User: The target is the ribosomal processing cysteine protease Prp from Lactobacillales: MIHVSFKHNQDKQIVSFEVSGHAGSGPYGYDLVCAAVSAVTIGTVNSLEKLAQFQPLVEVDEVEGGYLYLEILQDLSEEQLSTTQILLKSLYLTMQDLVKEYPSFIDVKS

The starting design is a 72-residue minibinder: SSSSLLNLDEEEAILFNILAQSMVFLLKILRRIEKEAEEEEDDDDGEEEVKFIEKILKAFIELFKKFGVKFL

The two are predicted to dock like this:
């Protein structure tokens, strides 16, 4: 099962998220959902770098795979923060769409 | 500009995001077709549509691998 979690600060801003799950270890269609989750997650990280113009902390399991963690550690400008929250909320909404259609394959905690 | 995940230029990054969201959309369509197939007892068209969409999704996976994507 794919596990996704988002953490918020006291101002209800997203400050980190975590995605875990392994392809090849699930029912039929699980690998397609894993691939879509990976693609939208990686696309969001790239968009943060290009559009919000900072490097978040990103941790991946390069050996086993199936894990990505992102955390915002930097003091962001107002513009960077606004852009970042839009991108992370868009990822959250995309993950919720996947949970709605594939509730046995993916779980989102917020 | 460290590239721990991908080394994409801006144009490639835009294309990547379009393809990624297209996968999500195709998964939603796939689920809808599967539900319609369950409701209509005779369903050769639904099975062919499922196979076609799955083939497209697998092609997207192969294309993302060419971008250097390492899936979960």
């Amino acid at each position: 099962m794919i596990h996704v979690s988002f953490k918020h600060n006291q101002d209800k801003q997203i400050v980190s998220f975590e995605v875990s799950g392994h392809a090849g270890s699930g029912p039929y269609g699980y690998d397609l959902v894993c691939a879509a989750v990976s693609a939208v997650t990686i696309g969001t990280v790239n968009s943060l770098e290009k559009l919000a113009q900072f490097q978040p902390l990103v941790e991946v399991d390069e050996v086993e795979g199936g894990y990505l963690y992102l955390e915002i550690l930097q003091d962001l400008s107002e513009e960077q923060l606004s852009t970042t929250q839009i991108l992370l909320k868009s990822l959250y909404l995309t993950m919720q769409d996947l949970v709605k259609e594939y509730p046995s394959f993916i779980d989102v905690k917020s | 500009s460290s590239s721990s995940l991908l080394n994409l230029d801006e144009e490639e990054a835009i294309l990547f995001n379009i393809l990624a969201q297209s996968m999500v959309f195709l998964l939603k369509i796939l689920r809808r077709i599967e539900k319609e197939a369950e409701e209509e007892e005779d369903d050769d068209d639904g099975e062919e549509e499922v196979k076609f969409i799955e083939k497209i999704l697998k092609a997207f996976i192969e294309l993302f691998k060419k971008f250097g994507v390492k899936f979960l």

How does it sit?

Model: Its first helix lies across the target's Ala35, Ala36, Ala39 and Gly43, reaching toward Glu101 and Tyr102. Its second helix meets the target's Tyr28, Leu32, Ala35 and Ala39, and both terminal loops add contacts. All structures and binding changes here are computed, with none confirmed by measurement.

User: Take a binder mutant with valine in place of Ala13, phenylalanine in place of Met23, isoleucine in place of Lys28 and arginine in place of Lys35. Does it retain less predicted affinity than the start?

Model: No, it is predicted to hold more. In the first helix, Val13 gains contact with the target's Asn46, Ser47 and Lys50, and Phe23 extends methionine's reach to the target's Leu32. Ile28 gives up a salt bridge to the target's Asp97, while Arg35 forms one with its Glu101. Fuller packing may help, though no edit is isolated. All four carry forward as the running best.

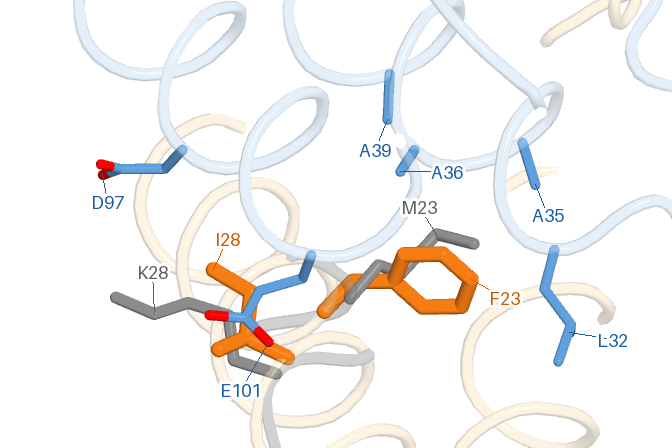
Binder Phe23 and Ile28 near target Leu32, Ala35, Asp97 and Glu101, with old side chains gray, new ones orange and target residues blue. In every panel, a dashed line is a polar contact in that particular model; the text goes by what most predictions agree on, which may be fewer bonds.

User: Gain, loss or neutral: asparagine in place of Ser2, alanine in place of Arg31, methionine in place of Phe64 and phenylalanine in place of Val69?

Model: Neutral, as predicted, so the running best stands. Ala31 loses the target's Glu101 but keeps its Tyr102. Met64 still covers the target's Ala39, and Phe69 spreads beyond its Ile42 onto Ala35, Ser38 and Ala39. These changes may offset each other.

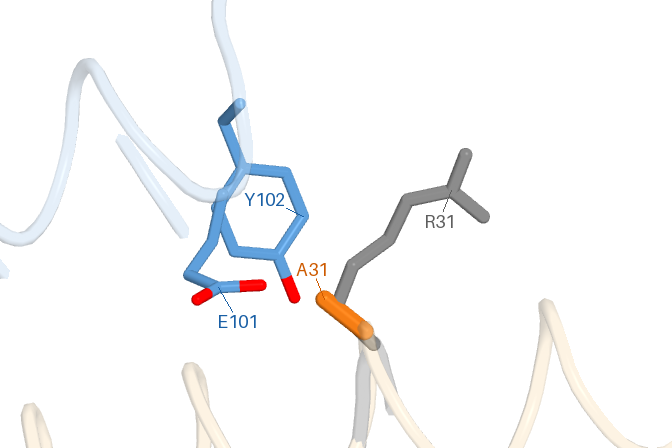
Alanine in place of binder Arg31, by target Glu101 and Tyr102.

User: Are alanine in place of Leu6, serine in place of Asn7 and histidine in place of Phe64 tolerated?

Model: No, predicted affinity is lost. Ala6 leaves the target's Ile42, Ser7 loses marginal contacts, and His64 only grazes the target's Ala39. Polar histidine may suit that nonpolar spot poorly.

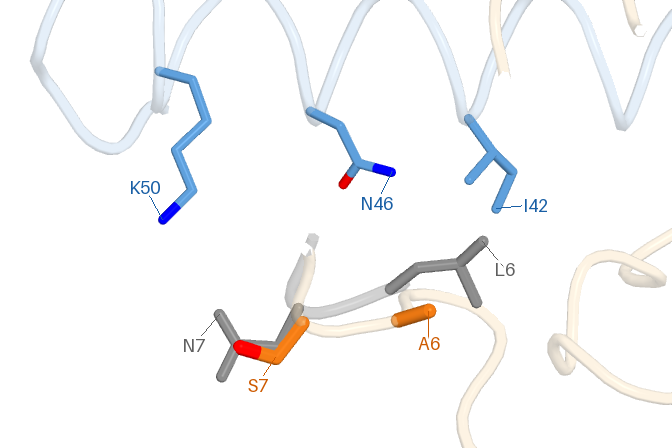
Binder Ala6 and Ser7 near target Ile42, Asn46 and Lys50.

User: Do lysine in place of Leu6, alanine in place of Arg31 and proline in place of Phe71 improve binding?

Model: No, the prediction is roughly neutral. The binder's loops lose Leu6's contact with target Ile42 and Phe71's with target Ala35, while Ala31 holds target Tyr102. Neither loop side chain seems essential.

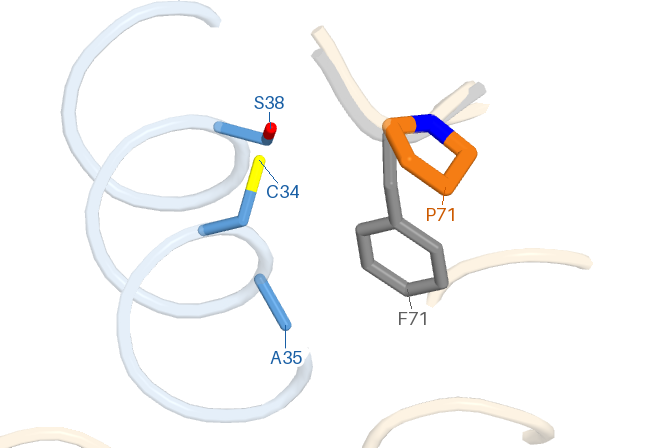
Proline in place of binder Phe71, near target Ala35 and Ser38.

User: Do alanine in place of Glu10, phenylalanine in place of Asn17 and methionine in place of Phe71 weaken or strengthen the association?

Model: Neither, in the prediction. Ala10 leaves the target's Leu51 and Phe17 loses a hydrogen bond to its Ser47, suggesting both contacts are dispensable. Met71 keeps the target's Ala35 covered.

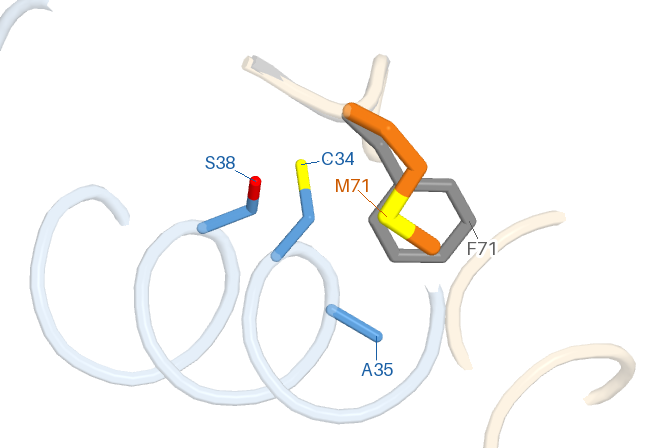
Methionine in place of binder Phe71, near target Ala35 and Ser38.

User: With lysine in place of Arg35, lysine in place of Asp44 and valine in place of Phe71, is less affinity retained?

Model: No, the computed affinity is about the same. Lys35 drops the salt bridge to target Glu101, which apparently contributes little. Position 44 stays off the interface, and Val71 meets target Cys34 and Ala35.

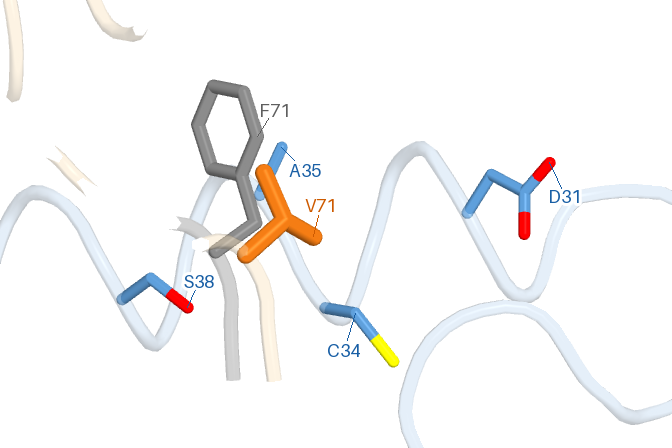
Valine in place of binder Phe71, near target Cys34 and Ala35.

User: How would you label tyrosine in place of Leu6, glutamine in place of Val13 and isoleucine in place of Arg31?

Model: A predicted loss. Tyr6 moves from the target's Ile42 to its Asn46, while Ile31 keeps arginine's partners. Gln13 loses valine's contacts with target Ser47 and Lys50, so a compact nonpolar group may fit better there.

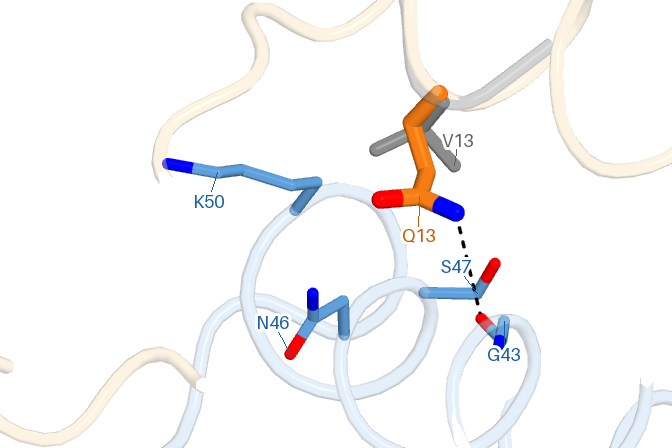
Glutamine in place of binder Val13, near target Asn46, Ser47 and Lys50.

User: Does affinity survive threonine in place of Leu6, glutamate in place of Arg31 and histidine in place of Phe71?

Model: Yes, predicted affinity is essentially unchanged. Both loop edits trade packing for hydrogen bonds, Thr6 to target Asn46 and His71 to the backbone of target His22. Glu31 still lies against target Glu101 and Tyr102 despite its reversed charge.

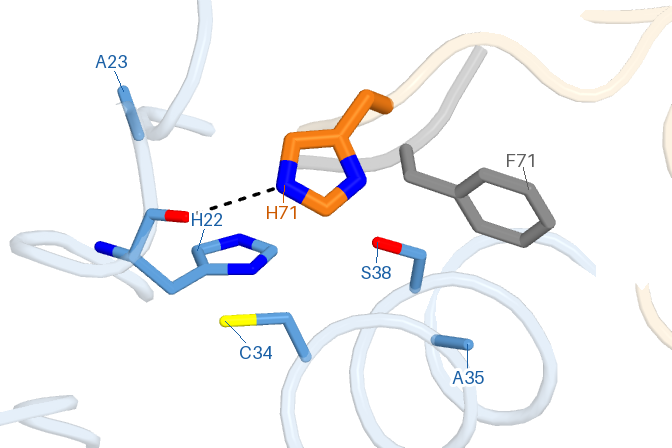
Histidine in place of binder Phe71, near target His22 and Ala35.

User: Does binding improve with glutamine in place of Glu10, methionine in place of Val13, methionine in place of Phe16 and phenylalanine in place of Ala20?

Model: No, it is predicted to worsen. Gln10 leaves the target's Leu51, Met13 its Ser47, and Phe20 its Val40. Met16 loses the whole patch of target Ala39, Ile42 and Gly43. Such small residues offer a flat surface, which probably suits a ring at 16 and little bulk at 20.

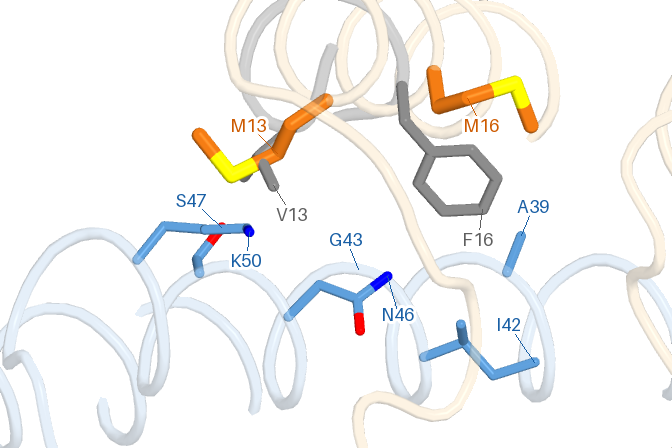
Methionines in place of binder Val13 and Phe16, near target Ala39, Ile42, Gly43 and Ser47.

User: Is the association weaker or stronger with asparagine in place of Ser2, lysine in place of Leu6, glutamate in place of Asp45 and phenylalanine in place of Val69?

Model: Neither, as modelled. Lys6 leaves the target's Ile42, while Phe69 covers it along with Ser38 and Ala39, perhaps compensating. Positions 2 and 45 make little or no contact.

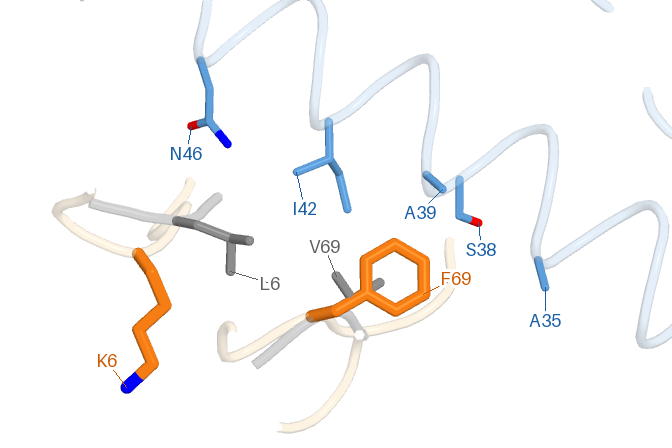
Binder Phe69 and Lys6 near target Ser38, Ala39, Ile42 and Asn46.

User: Does a mutant with asparagine in place of Leu5, methionine in place of Phe23, glutamate in place of Arg35 and tyrosine in place of Phe64 retain less affinity?

Model: No, it is expected to retain about the same. Asn5 swaps packing for a hydrogen bond to target Glu49, and Tyr64 still covers target Ala39. Met23 loses target Leu32 and Glu35 brings a like charge near target Glu101, so neither Phe23 nor Arg35 looks indispensable.

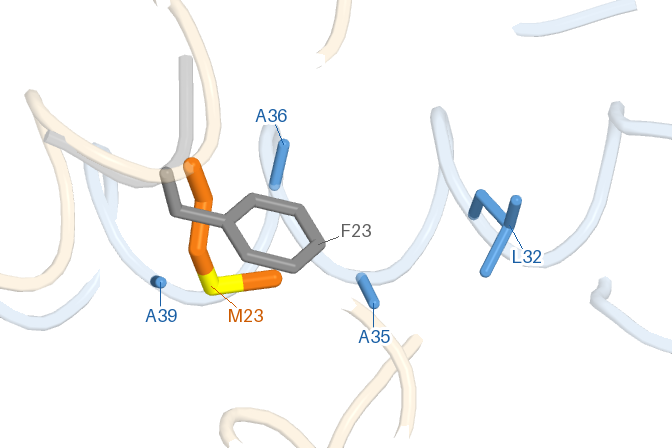
Methionine in place of binder Phe23, near target Leu32, Ala35 and Ala36.

User: Gain, loss or neutral for lysine in place of Gln21, asparagine in place of Arg31 and serine in place of Glu62?

Model: Computed as neutral. Lys21 preserves the hydrogen bond to target Thr94. Asn31 adds hydrogen bonding to target Glu101, while Ser62 loses it with target Tyr30, possibly an even trade.

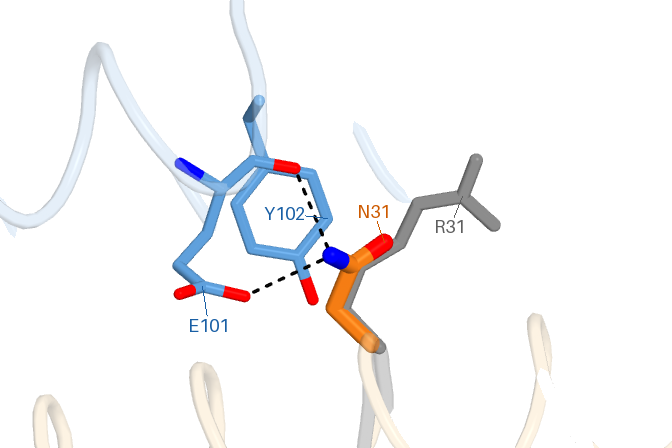
Asparagine in place of binder Arg31, by target Glu101 and Tyr102.

User: Are isoleucine in place of Val24, leucine in place of Arg31, serine in place of Lys65 and leucine in place of Phe71 tolerated?

Model: No, modelled affinity falls. Ile24 shifts from the target's Thr94 and Leu98 to its Ala36 and Val40, and the binder's Ala20 loses that valine. Leu31 keeps its partners, Ser65 has none, and Leu71 moves to target Ser38. Extra bulk at 24 is a plausible cause.

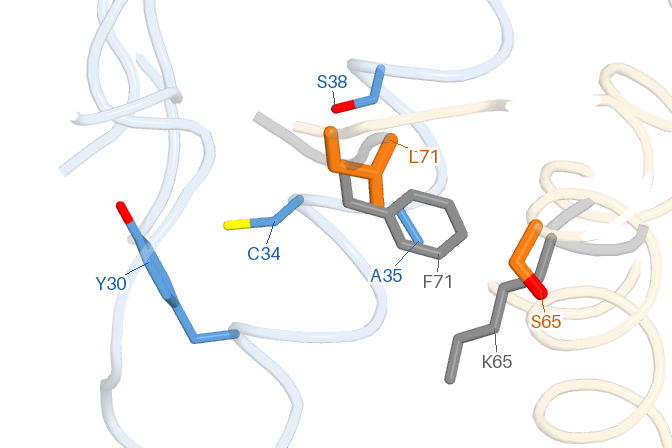
Binder Leu71 and Ser65 with target Tyr30, Ala35 and Ser38.

User: Do arginine in place of Asn7, leucine in place of Asn17 and serine in place of Arg31 improve binding?

Model: No, they are predicted to be roughly neutral. Arg7 remains peripheral, Leu17 keeps target Gly43 without bonding to target Ser47, and Ser31 hydrogen-bonds to target Glu101. Positions 17 and 31 appear permissive.

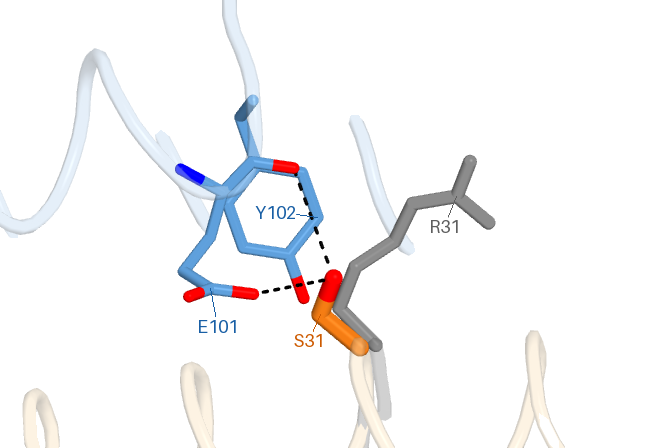
Serine in place of binder Arg31, by target Glu101 and Tyr102.

User: Do glutamate in place of Ser2, phenylalanine in place of Leu27, aspartate in place of Arg31 and tyrosine in place of Phe71 weaken or strengthen the association?

Model: They weaken it, in the prediction. Glu2 stays marginal, Tyr71 keeps target Ala35, and Phe27 even adds target Leu98. Asp31 may be repelled by target Glu101, but glutamate was tolerated at 31, so the contacts leave the loss unexplained.

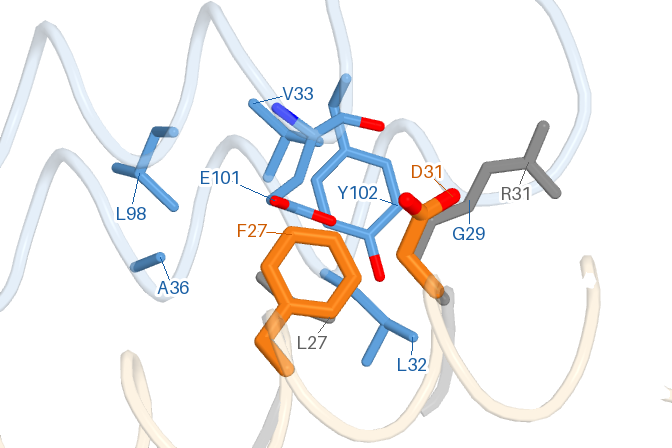
Binder Phe27 and Asp31 near target Leu32, Leu98, Glu101 and Tyr102.

User: With serine in place of Asn17, histidine in place of Val24, phenylalanine in place of Glu62 and glutamate in place of Phe71, is less affinity retained?

Model: Yes, less is predicted. Ser17 leaves the target's Gly43 and Phe62 its Tyr30. His24 and Glu71 gain hydrogen bonds, to target Asp97 and His22 respectively, but may not repay the cost of shedding water. Again, a loss accompanies a larger residue at 24.

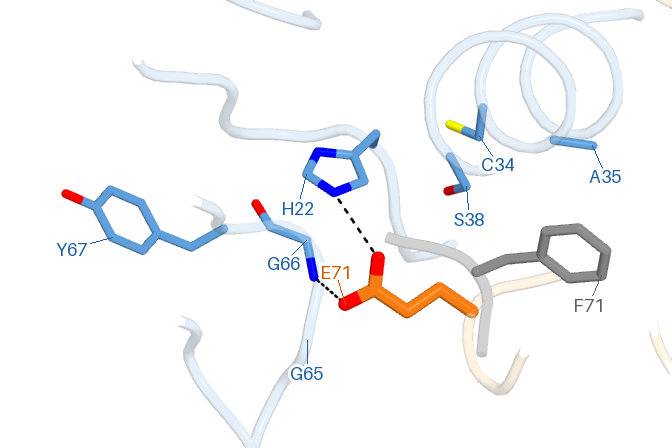
Glutamate in place of binder Phe71, near target His22, Gly65 and Gly66.

User: How would you label valine in place of Ile33, isoleucine in place of Glu49 and phenylalanine in place of Val69?

Model: A predicted gain, and all three edits enter the running best. Phe69 adds target Ser38 and Ala39 to valine's contact with Ile42, and the binder's Leu72 gains target Thr41, Ile42 and a backbone bond to Gly66. Positions 33 and 49 stay off the target. Phe69 appeared in two neutral mutants, so it cannot take sole credit.

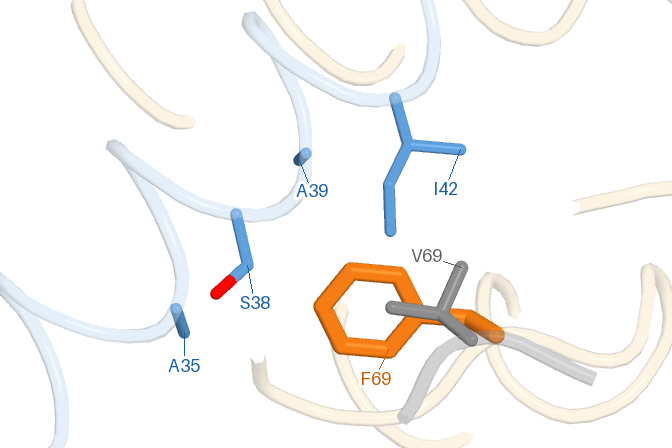
Phenylalanine in place of binder Val69, near target Ser38, Ala39 and Ile42.

User: Can that design tolerate methionine in place of Phe16, threonine in place of Asn17, aspartate in place of Gln21 and glutamine in place of Leu72?

Model: No, computed affinity drops. Met16 again loses its patch, while Thr17 and Asp21 lose hydrogen bonds to target Ser47 and Thr94. Gln72 abandons leucine's site among target Ser38, Thr41, Ile42 and Leu68. Losing two hydrophobic anchors probably matters.

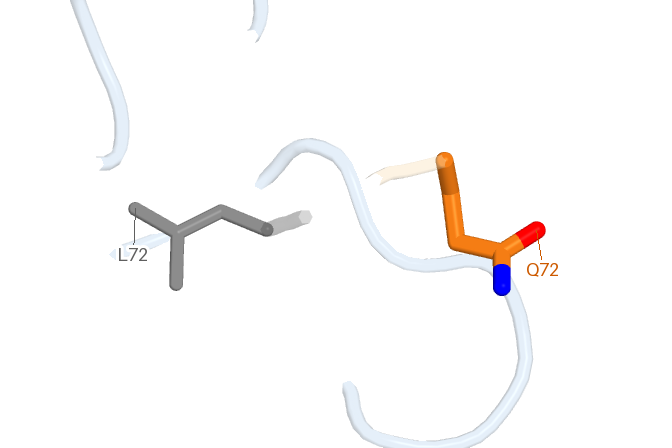
Glutamine in place of binder Leu72, with the old binder laid onto the new pose and no target residue close enough to draw.

User: Do alanine in place of Gln21, isoleucine in place of Leu27 and lysine in place of Arg35 improve binding?

Model: No, predicted binding worsens. Ala21 cannot hydrogen-bond to target Thr94, and Ile27 trades target Leu32 and Val33 for Leu98. Lys35 loses its salt bridge, but that was tolerated earlier, which points toward the other two edits.

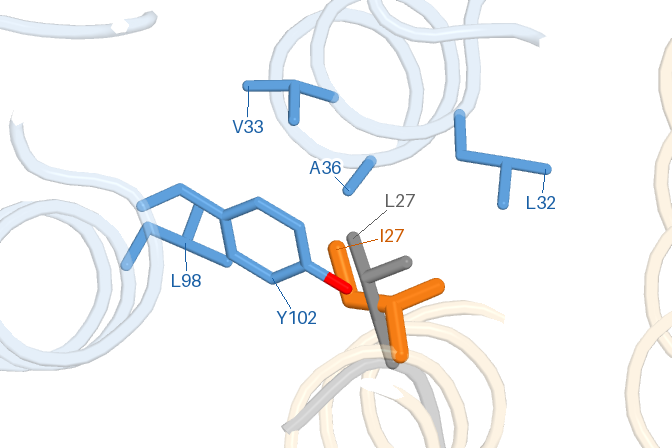
Isoleucine in place of binder Leu27, near target Leu32, Val33, Leu98 and Tyr102.

User: Which design is best overall?

Model: The one carrying Val13, Phe23, Ile28, Val33, Arg35, Ile49 and Phe69, predicted to bind better than the start through a confidently modelled interface: SSSSLLNLDEEEVILFNILAQSFVFLLIILRRVEREAEEEEDDDDGEEIVKFIEKILKAFIELFKKFGFKFL

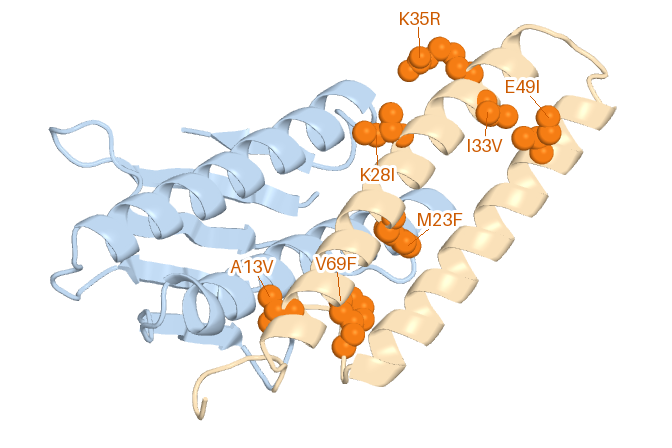
The final complex, with the target pale blue, the binder pale orange and side chains changed from the start as orange spheres.

User: What does this target want from a binder?

Model: The predictions favor a well-fitted nonpolar helix face, though grouped edits make each assignment an inference. On the binder, that means compact Val13 against target Asn46, Ser47 and Lys50, aromatic Phe16 over target Ala39, Ile42 and Gly43, small Ala20 and Val24, and Leu27 against target Leu32, Val33 and Tyr102. Position 21 seems to want a hydrogen-bond donor for target Thr94.

They also favor Phe69 and Leu72 around target Ser38 and Ile42, and a large, mostly nonpolar residue at 64. Binder positions 6, 17, 31, 35 and 71 accept varied chemistry. The changes to avoid, on these predictions, are added bulk at 20 or 24, reshaping Leu27, and replacing Phe16 or Leu72.